Mutating a nanobody against a DUF1902 protein

The target, a DUF1902 domain-containing protein from Alcaligenaceae: MYRVGLPFWKQVARAGLRVSFRVDVSYDKEAQVYLATSPDLKGFIVEAASMDELAREANEVVCMLMETKLHSSKAKAEPIYHHIGAAVASA

The starting nanobody: EVQLVESGGGLVQAGGSLGLSCSASGLPIGYYIAGWYRQAPGKQREFVARILGLNFRKYADTVKGRFTISRDNAKNTVYLQMNSLKPEDTAVYYCSSIDYARSRYWGQGTLVTVSS

A model of the two together, with the target as the first chain:
Amino acid sequence: MYRVGLPFWKQVARAGLRVSFRVDVSYDKEAQVYLATSPDLKGFIVEAASMDELAREANEVVCMLMETKLHSSKAKAEPIYHHIGAAVASA
Amino acid sequence: EVQLVESGGGLVQAGGSLGLSCSASGLPIGYYIAGWYRQAPGKQREFVARILGLNFRKYADTVKGRFTISRDNAKNTVYLQMNSLKPEDTAVYYCSSIDYARSRYWGQGTLVTVSS
Repeated sequence: MYRVGLPFWKQVARAGLRVSFRVDVSYDKEAQVYLATSPDLKGFIVEAASMDELAREANEVVCMLMETKLHSSKAKAEPIYHHIGAAVASA
Repeated sequence: EVQLVESGGGLVQAGGSLGLSCSASGLPIGYYIAGWYRQAPGKQREFVARILGLNFRKYADTVKGRFTISRDNAKNTVYLQMNSLKPEDTAVYYCSSIDYARSRYWGQGTLVTVSS
């Protein structure tokens, strides 16, 4: 799957081909939420109390960003989750 | 420099209403997650409400139906309308926001006291 931020990724997405973007997920203990940001998709930030809720809100934010960045309702982007901090709860 | 300043706290009778404001500077609060948390004496800080983008408002179960979060991007301000207040709503209320670099910001807090 072609990654957001690689050369011509906007043209790939506008053609209706699926693109992917990395999502770093951690747990914010002070705020008691999962936090998601992306090194690939600028403007992507989501927090939620559960991973199920996070995924739903992430999809909505992605749709909003694709319309804003591409001026296209056809673009689809798939989040690829990578857990940071929370995956090392034994530490 | 990012700065969040809460206002609107005070003393209110049970069943009453109170509106909180959070003025932001140093970040365009309309593009970041903004929210309200509260901390009662001897308790952990707890989530109250958050707003993401224009359409996504989330509330803690304990305040759902009574509290409403909103924002005015032109004023760079986030609001919390609190209705049907109860003594257990007594706490210091904190405005919070988080940026794309995963830095979380907190205001100084505003005290809300609900008397029975």

All structures and binding outcomes here come from computation, and none has been measured. Residues are numbered sequentially along each chain, without an antibody scheme.

The site combines strands, loops and a helix. The target's strands present hydrophobic Leu35 and Ile45 alongside polar Ser26, Thr37 and Glu47, with Asp28 and Glu30 adding negative charge nearby. Its helix carries acidic Glu57 and Glu60 and nonpolar Val61, Met64 and Leu65.

At the start, the nanobody's Ile33 and Ile98 rest against target Ile45, while its Tyr37, Arg50 and Arg104 converge on target Glu47. Its Arg102 hydrogen-bonds across the strands, and its Phe56 and Lys58 meet the helix. Each variant mutates the baseline, meaning the best nanobody so far.

The first variant, Arg50→Phe with Asp99→Tyr, underperforms the starting design in silico. Arg50 in CDR2 forms a salt bridge with target Glu47, whereas Asp99 in CDR3 only grazes target Ile45. Phenylalanine cannot replace that charge, which is a plausible cost, but the variant has no reliable pose to inspect.

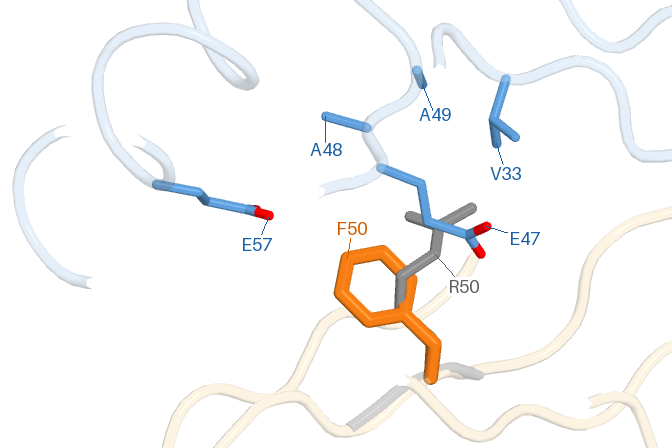
Arg50→Phe is overlaid on the baseline pose near target Glu47 and Glu57, with the old side chain gray, the new one orange and target residues blue. In every panel, a dashed line is a polar contact in that particular model; a bond that most other predictions lack is treated as absent in the text.

Combining Arg50→Ala, Asp99→Glu, Tyr100→Phe and Arg104→Lys gives a much poorer predicted binder. Alanine cannot pair with target Glu47, and lysine may not reproduce Arg104's bridges to target Asp28 and Glu47 here. Weaker charge pairing seems likely, although the model cannot place this variant with confidence.

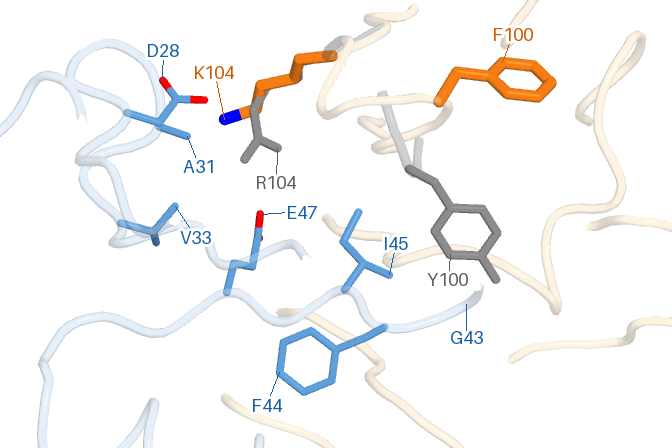
Arg104→Lys and Tyr100→Phe are overlaid on the baseline pose beside target Asp28, Gly43 and Glu47.

Tyr100→Phe with Arg104→His is predicted to destabilize the complex. Phenylalanine retains the ring that lies against target Gly43 in the baseline, while histidine is shorter than arginine and mostly neutral. Lost salt bridges could be responsible, but the pose is again too uncertain to tell.

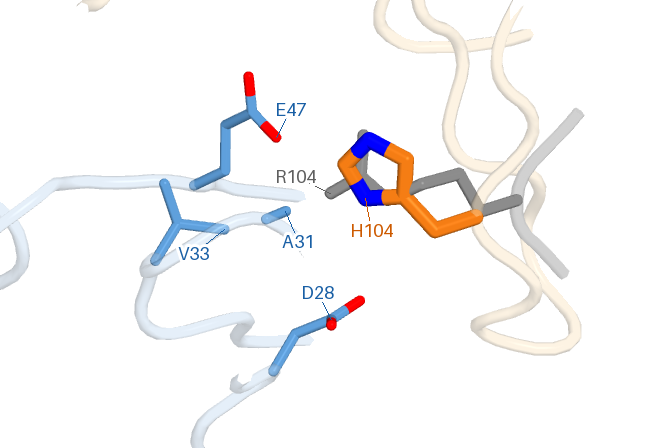
Arg104→His is shown with target Asp28, Ala31 and Glu47.

Ile33→Leu with Leu54→Val outperforms the baseline by a wide margin in silico. In CDR1, Leu33 still meets target Ile45 and Glu47 but leaves Val46. In CDR2, Val54 brushes target Met64 and Thr68, where leucine had no lasting contact. The nanobody's Tyr32 also gains target Ile45, and its Leu52 gains target Met64. These modest shape changes may let neighboring residues seat better, though neither can be credited alone. Both are carried forward in the new baseline.

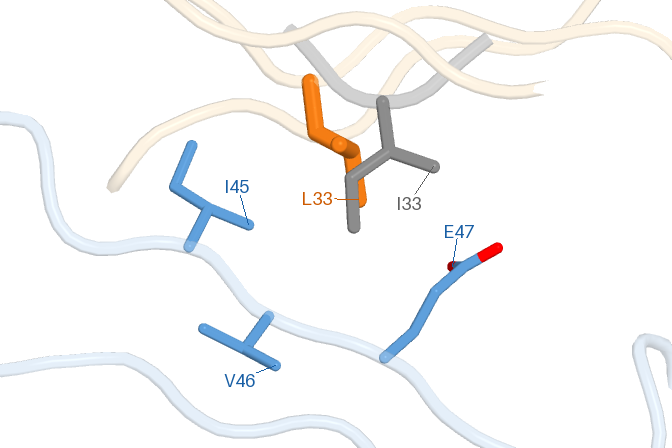
Ile33→Leu is shown against target Ile45, Val46 and Glu47.

Leu33→Tyr with Phe56→Met is a far poorer predicted binder. Tyr33 adds a hydrogen bond to target Glu47, but Arg50 loses its salt bridge there. On the target helix, Met56 gives up Glu57 and the nanobody's Leu52 leaves Met64. The bulky tyrosine may be displacing a more valuable interaction than it supplies.

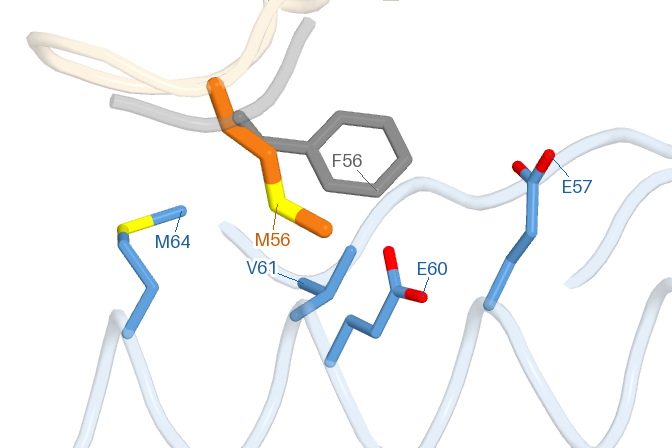
Phe56→Met faces target Glu57, Glu60, Val61 and Met64.

The pair Tyr32→Phe and Leu52→Trp underperforms in silico. Trp52 keeps target Val61 and hydrogen-bonds to the backbone of target Ile45, but loses target Met64, while Phe32 comes away from Ile45. The new bond apparently does not repay the lost hydrophobic packing.

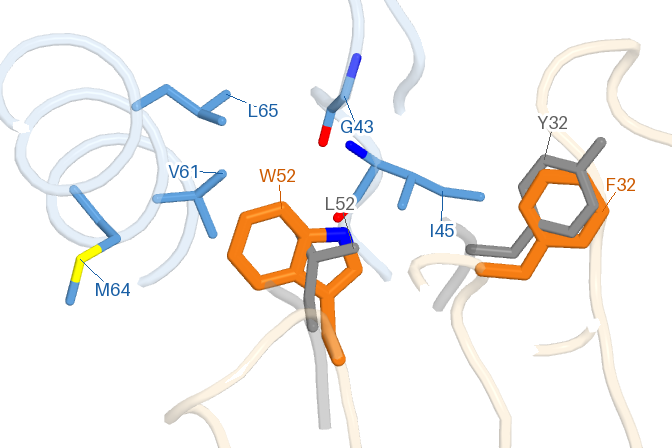
Leu52→Trp and Tyr32→Phe appear with target Ile45, Val61 and Met64.

Phe56→Met with Arg104→Val leaves predicted binding about the same. Met56 covers much of the same helix surface, and Val104 still touches target Asp28 and Ala31 without arginine's salt bridges. New contacts, including a bridge from Lys58 to target Glu57, may compensate. Arg104 is therefore replaceable in this setting, and the tolerance of Met56 casts suspicion on Tyr33 in the earlier pairing.

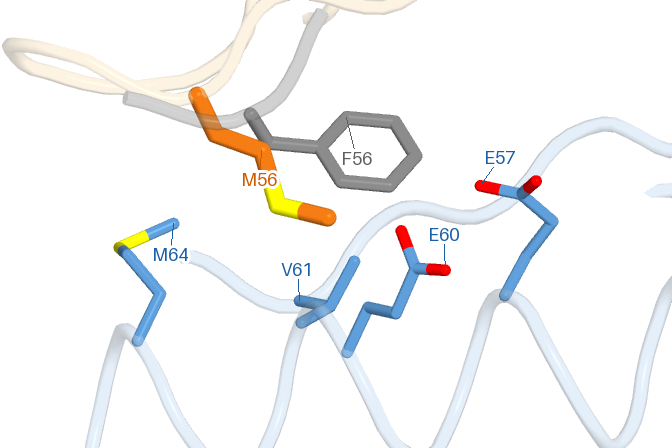
Phe56→Met is drawn along the target helix at Glu57, Glu60, Val61 and Met64.

Together, Tyr32→Phe, Gly53→His, Asn55→Ile and Ile98→Leu are predicted to destabilize the complex. His53 gains a hydrogen bond to the backbone of target Gly43, and Leu98 preserves contact with target Leu35 and Ile45. However, nanobody positions 52 and 55 lose target Met64, and Arg102 loses its bonds to the target backbone. Those losses may outweigh the gain.

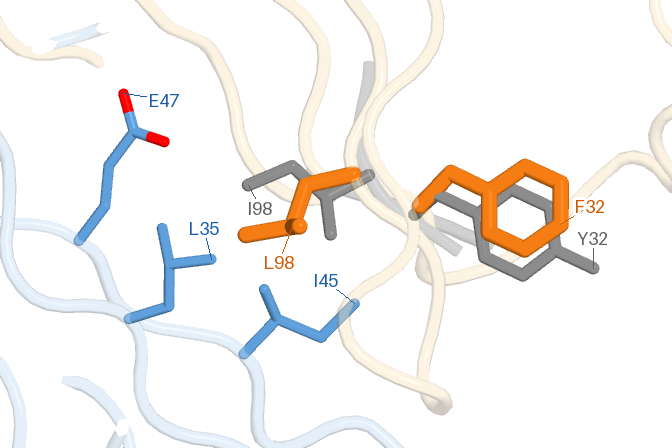
Ile98→Leu and Tyr32→Phe are shown near target Leu35, Ile45 and Glu47.

A variant carrying Leu52→His, Phe56→Thr, Lys58→Arg and Arg104→Tyr is a poorer predicted binder. The nanobody shifts, with His52 and Arg58 trading the helix for the strands around target Glu47. Thr56 hardly reaches the helix, and Tyr104 finds no stable partner. Replacing hydrophobic CDR2 side chains with polar ones plausibly loosens the hold on the helix.

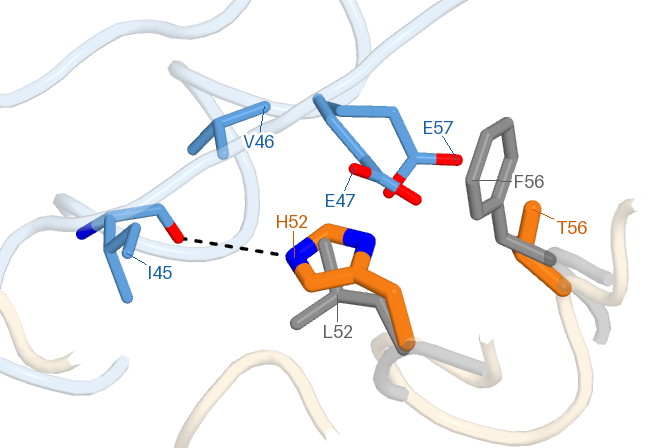
Leu52→His and Phe56→Thr appear near target Val46, Glu47 and Glu57, with the baseline overlaid on the new pose.

Arg50→Asn, Leu52→Phe, Phe56→Tyr and Arg104→Ile together underperform badly in silico. Both arginines that pair with target Glu47 become neutral, which should suit this acidic surface poorly. No trustworthy pose emerges, so the roles of the new rings cannot be read.

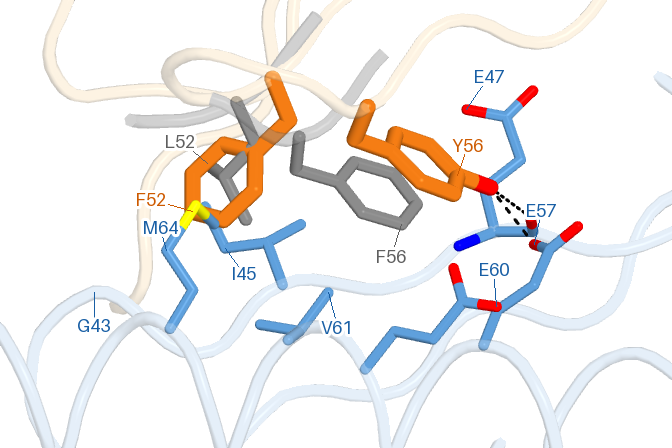
Phe56→Tyr and Leu52→Phe are drawn with target Ile45, Glu57, Val61 and Met64.

Gly53→Tyr with Ile98→His is predicted to destabilize the complex greatly. His98 stays against target Leu35 and Ile45 and adds a hydrogen bond to target Glu47, but burying a polar ring on that hydrophobic patch may be costly. Tyr53 merely skims target Leu65, while the nanobody's Tyr32, Leu52 and Tyr100 all lose some packing.

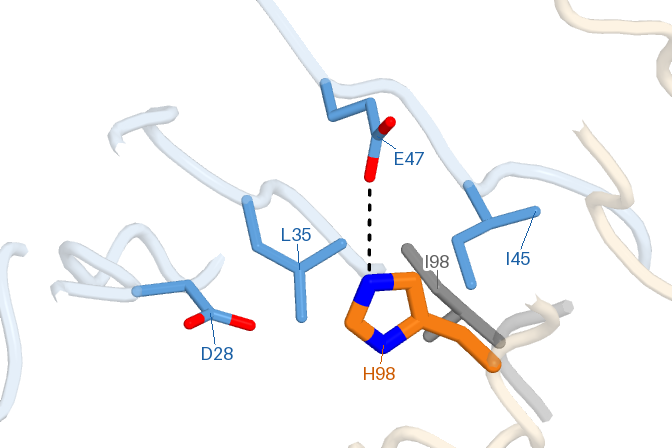
Ile98→His is shown among target Asp28, Leu35, Ile45 and Glu47.

With Leu52→Lys and Tyr100→Phe, the nanobody is a poorer predicted binder. Phe100 keeps tyrosine's contacts with target Gly43 and Ile45. Lys52 abandons target Val61 and Met64 for Ile45 and the Gly43 backbone, as might be expected of a charged side chain facing a nonpolar patch. That lost helix contact is a possible cause.

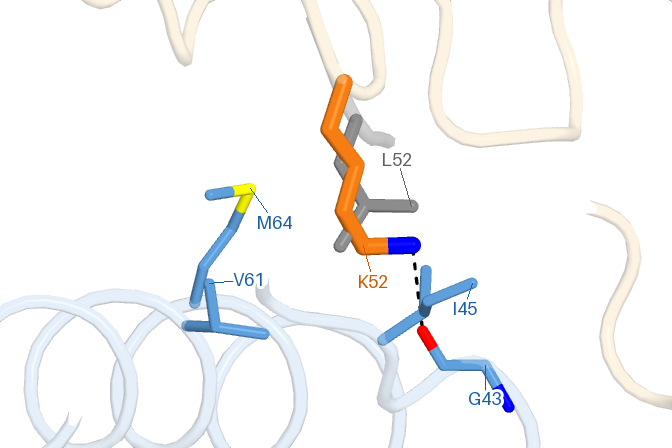
Leu52→Lys appears with target Gly43, Ile45, Val61 and Met64.

Leu52→Ala with Asp99→Asn underperforms in silico. Position 99 stays at the fringe of target Ile45, whereas alanine is too short to fill leucine's place against target Val61 and Met64. Tyr32 also loses target Ile45, so reduced packing is a reasonable explanation.

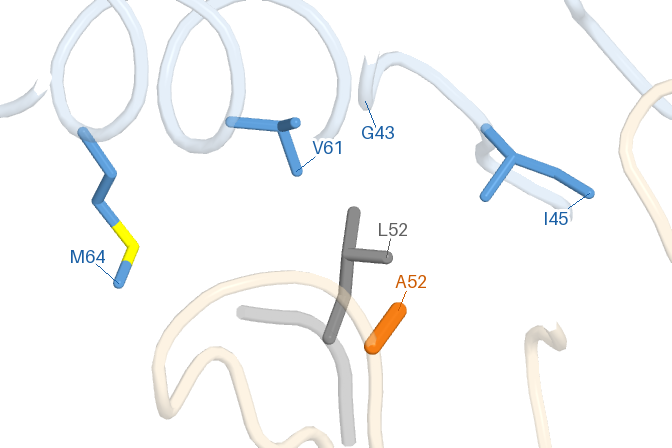
Leu52→Ala is drawn beside target Gly43, Ile45, Val61 and Met64.

Leu52→Pro with Arg102→Asn yields a much poorer predicted binder. In CDR3, Asn102 keeps the hydrogen bonds to target Asp24, Ser26, Leu35 and Thr37, but lacks arginine's charge and its packing against Leu35. Pro52 leaves the helix and may distort CDR2. Either mutation could matter, and preserving those hydrogen bonds is evidently not enough.

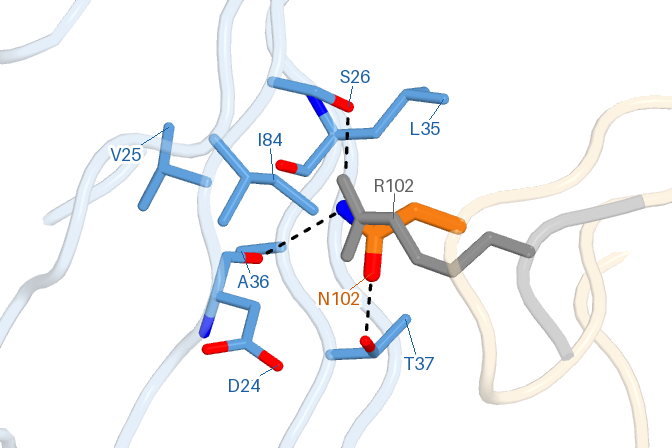
Arg102→Asn is shown with target Asp24, Ser26, Leu35, Thr37 and Ile84.

The set Tyr32→Asp, Asn55→Tyr, Lys58→Asn and Arg104→Lys is predicted to be strongly destabilizing. Lys104 retains the bridges to target Asp28 and Glu47, but Asn58 loses the one to target Glu60, and packing thins around target Ile45 and Met64. Adding an acid while removing a base probably also works against this negatively charged site.

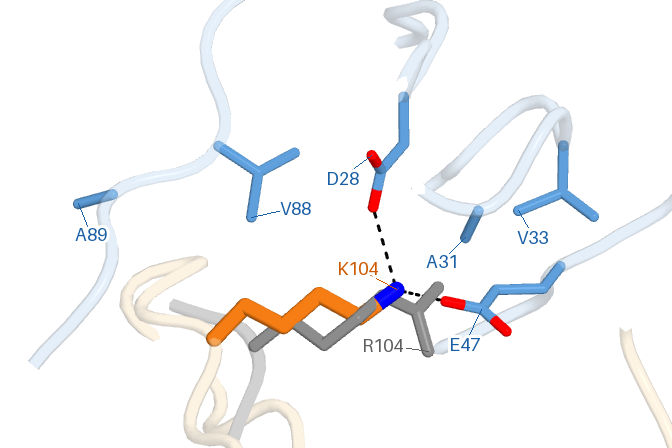
Arg104→Lys appears among target Asp28, Glu47, Val88 and Ala89.

Leu52→Ala, Gly53→Val, Asp99→Asn and Tyr100→Asp together roughly match the baseline in silico. Ala52 again gives up helix packing, and Arg50 loses its bridge to target Glu47. However, Val53 now meets target Gly43, Val54 reaches target Met64 and Leu65, and Asp100 keeps target Ile45. Since Ala52 and Asn99 underperformed as a pair, Val53 and Asp100 appear to make up the deficit between them. The baseline is unchanged.

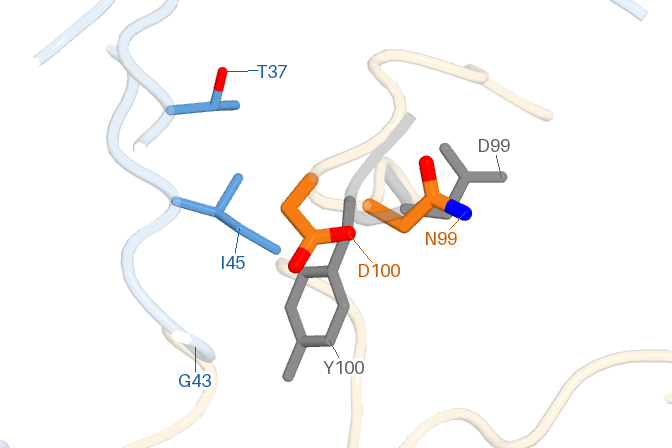
Tyr100→Asp and Asp99→Asn are shown near target Thr37, Gly43 and Ile45.

Tyr32→Lys, Leu52→Phe, Gly53→Ser and Tyr100→Asn make little net difference to predicted binding. Ser53 hydrogen-bonds to the backbone of target Gly43, Phe52 lies against target Val46, Glu57 and Val61, and Asn100 holds target Ile45 as Lys32 recedes from it. Val54 takes over target Val61 and Met64 from Phe56, so the contacts seem redistributed without overall benefit.

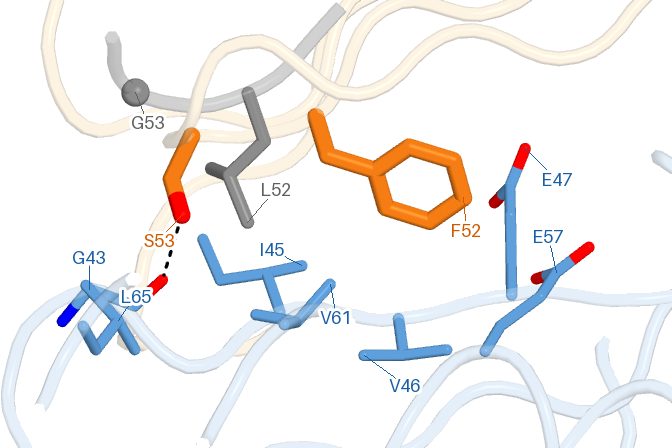
Leu52→Phe and Gly53→Ser appear with target Gly43, Val46, Glu57 and Val61.

A variant with Tyr32→Asn, Leu52→Val, Asn55→Asp and Arg102→Ala underperforms by a large margin in silico. Ala102 still touches target Thr37 but loses all of arginine's hydrogen bonds, along with its packing against target Leu35 and Ile84. The shorter Asn32 and Val52 only graze the target, and Asp55 leaves target Met64. Stripping the CDR3 anchor from the strands is a likely cost, probably compounded by looser packing in the other loops.

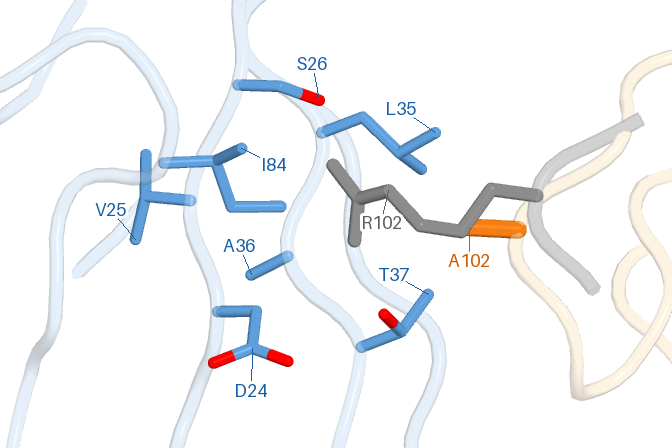
Arg102→Ala is drawn with target Asp24, Ser26, Leu35, Thr37 and Ile84.

The combination Tyr32→His, Gly53→Val, Ile98→Leu and Tyr100→Asp is a better predicted binder. Val53 puts a side chain against target Gly43 and Ile45 where glycine offered none, and Leu98 keeps target Leu35 and Ile45. Asp100 hydrogen-bonds to target Thr37 through its backbone, so that bond says little about its charge. His32 only brushes target Ile45, Arg50 loses a bridge to target Glu57, and Val54 replaces Leu52 against target Val61 and Met64. A closer CDR2 fit may underlie the gain, though no mutation is isolated. All four are kept.

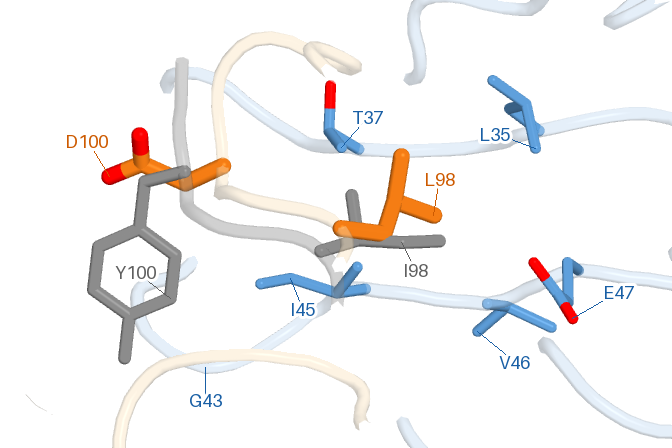
Ile98→Leu and Tyr100→Asp are shown with target Leu35, Thr37, Gly43 and Ile45.

That variant is the best overall and a far better predicted binder than the starting nanobody, from which it differs by Tyr32→His, Ile33→Leu, Gly53→Val, Leu54→Val, Ile98→Leu and Tyr100→Asp. Its interface is modelled with confidence.

The final nanobody: EVQLVESGGGLVQAGGSLGLSCSASGLPIGYHLAGWYRQAPGKQREFVARILVVNFRKYADTVKGRFTISRDNAKNTVYLQMNSLKPEDTAVYYCSSLDDARSRYWGQGTLVTVSS

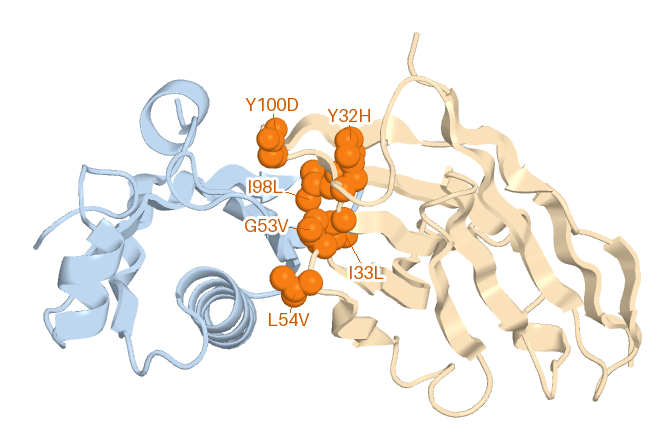
The whole final complex shows the target in pale blue and the nanobody in pale orange, with side chains that differ from the start as orange spheres.

Against this target, the predictions favor medium-sized aliphatic side chains on the hydrophobic patches. Nanobody Leu33, Val53 and Leu98 surround target Ile45, with Leu98 also covering target Leu35. Val54 and a larger nonpolar residue at position 56, phenylalanine or perhaps methionine, cover the helix at target Val61 and Met64. Positions 32 and 100 need not remain tyrosine.

Around those patches, the predictions favor positive charges and hydrogen-bond donors facing the target's acids. Nanobody Arg50 pairs with target Glu47, Lys58 with target Glu60, and the more replaceable Arg104 with target Asp28 and Glu47, while Arg102 spans target Asp24, Ser26 and Thr37. The framework contributes too, with Tyr37 bonding to target Glu47, and Arg45 and Trp106 to target Glu30.

The changes to avoid are replacing nanobody Arg50 or Arg102, putting polar rings at positions 33, 53 or 98, and giving up Leu52's helix packing without a neighbor to take it over. Each is an inference from mutations made in combination, but across them a new hydrogen bond seldom appears to repay lost packing or a lost salt bridge.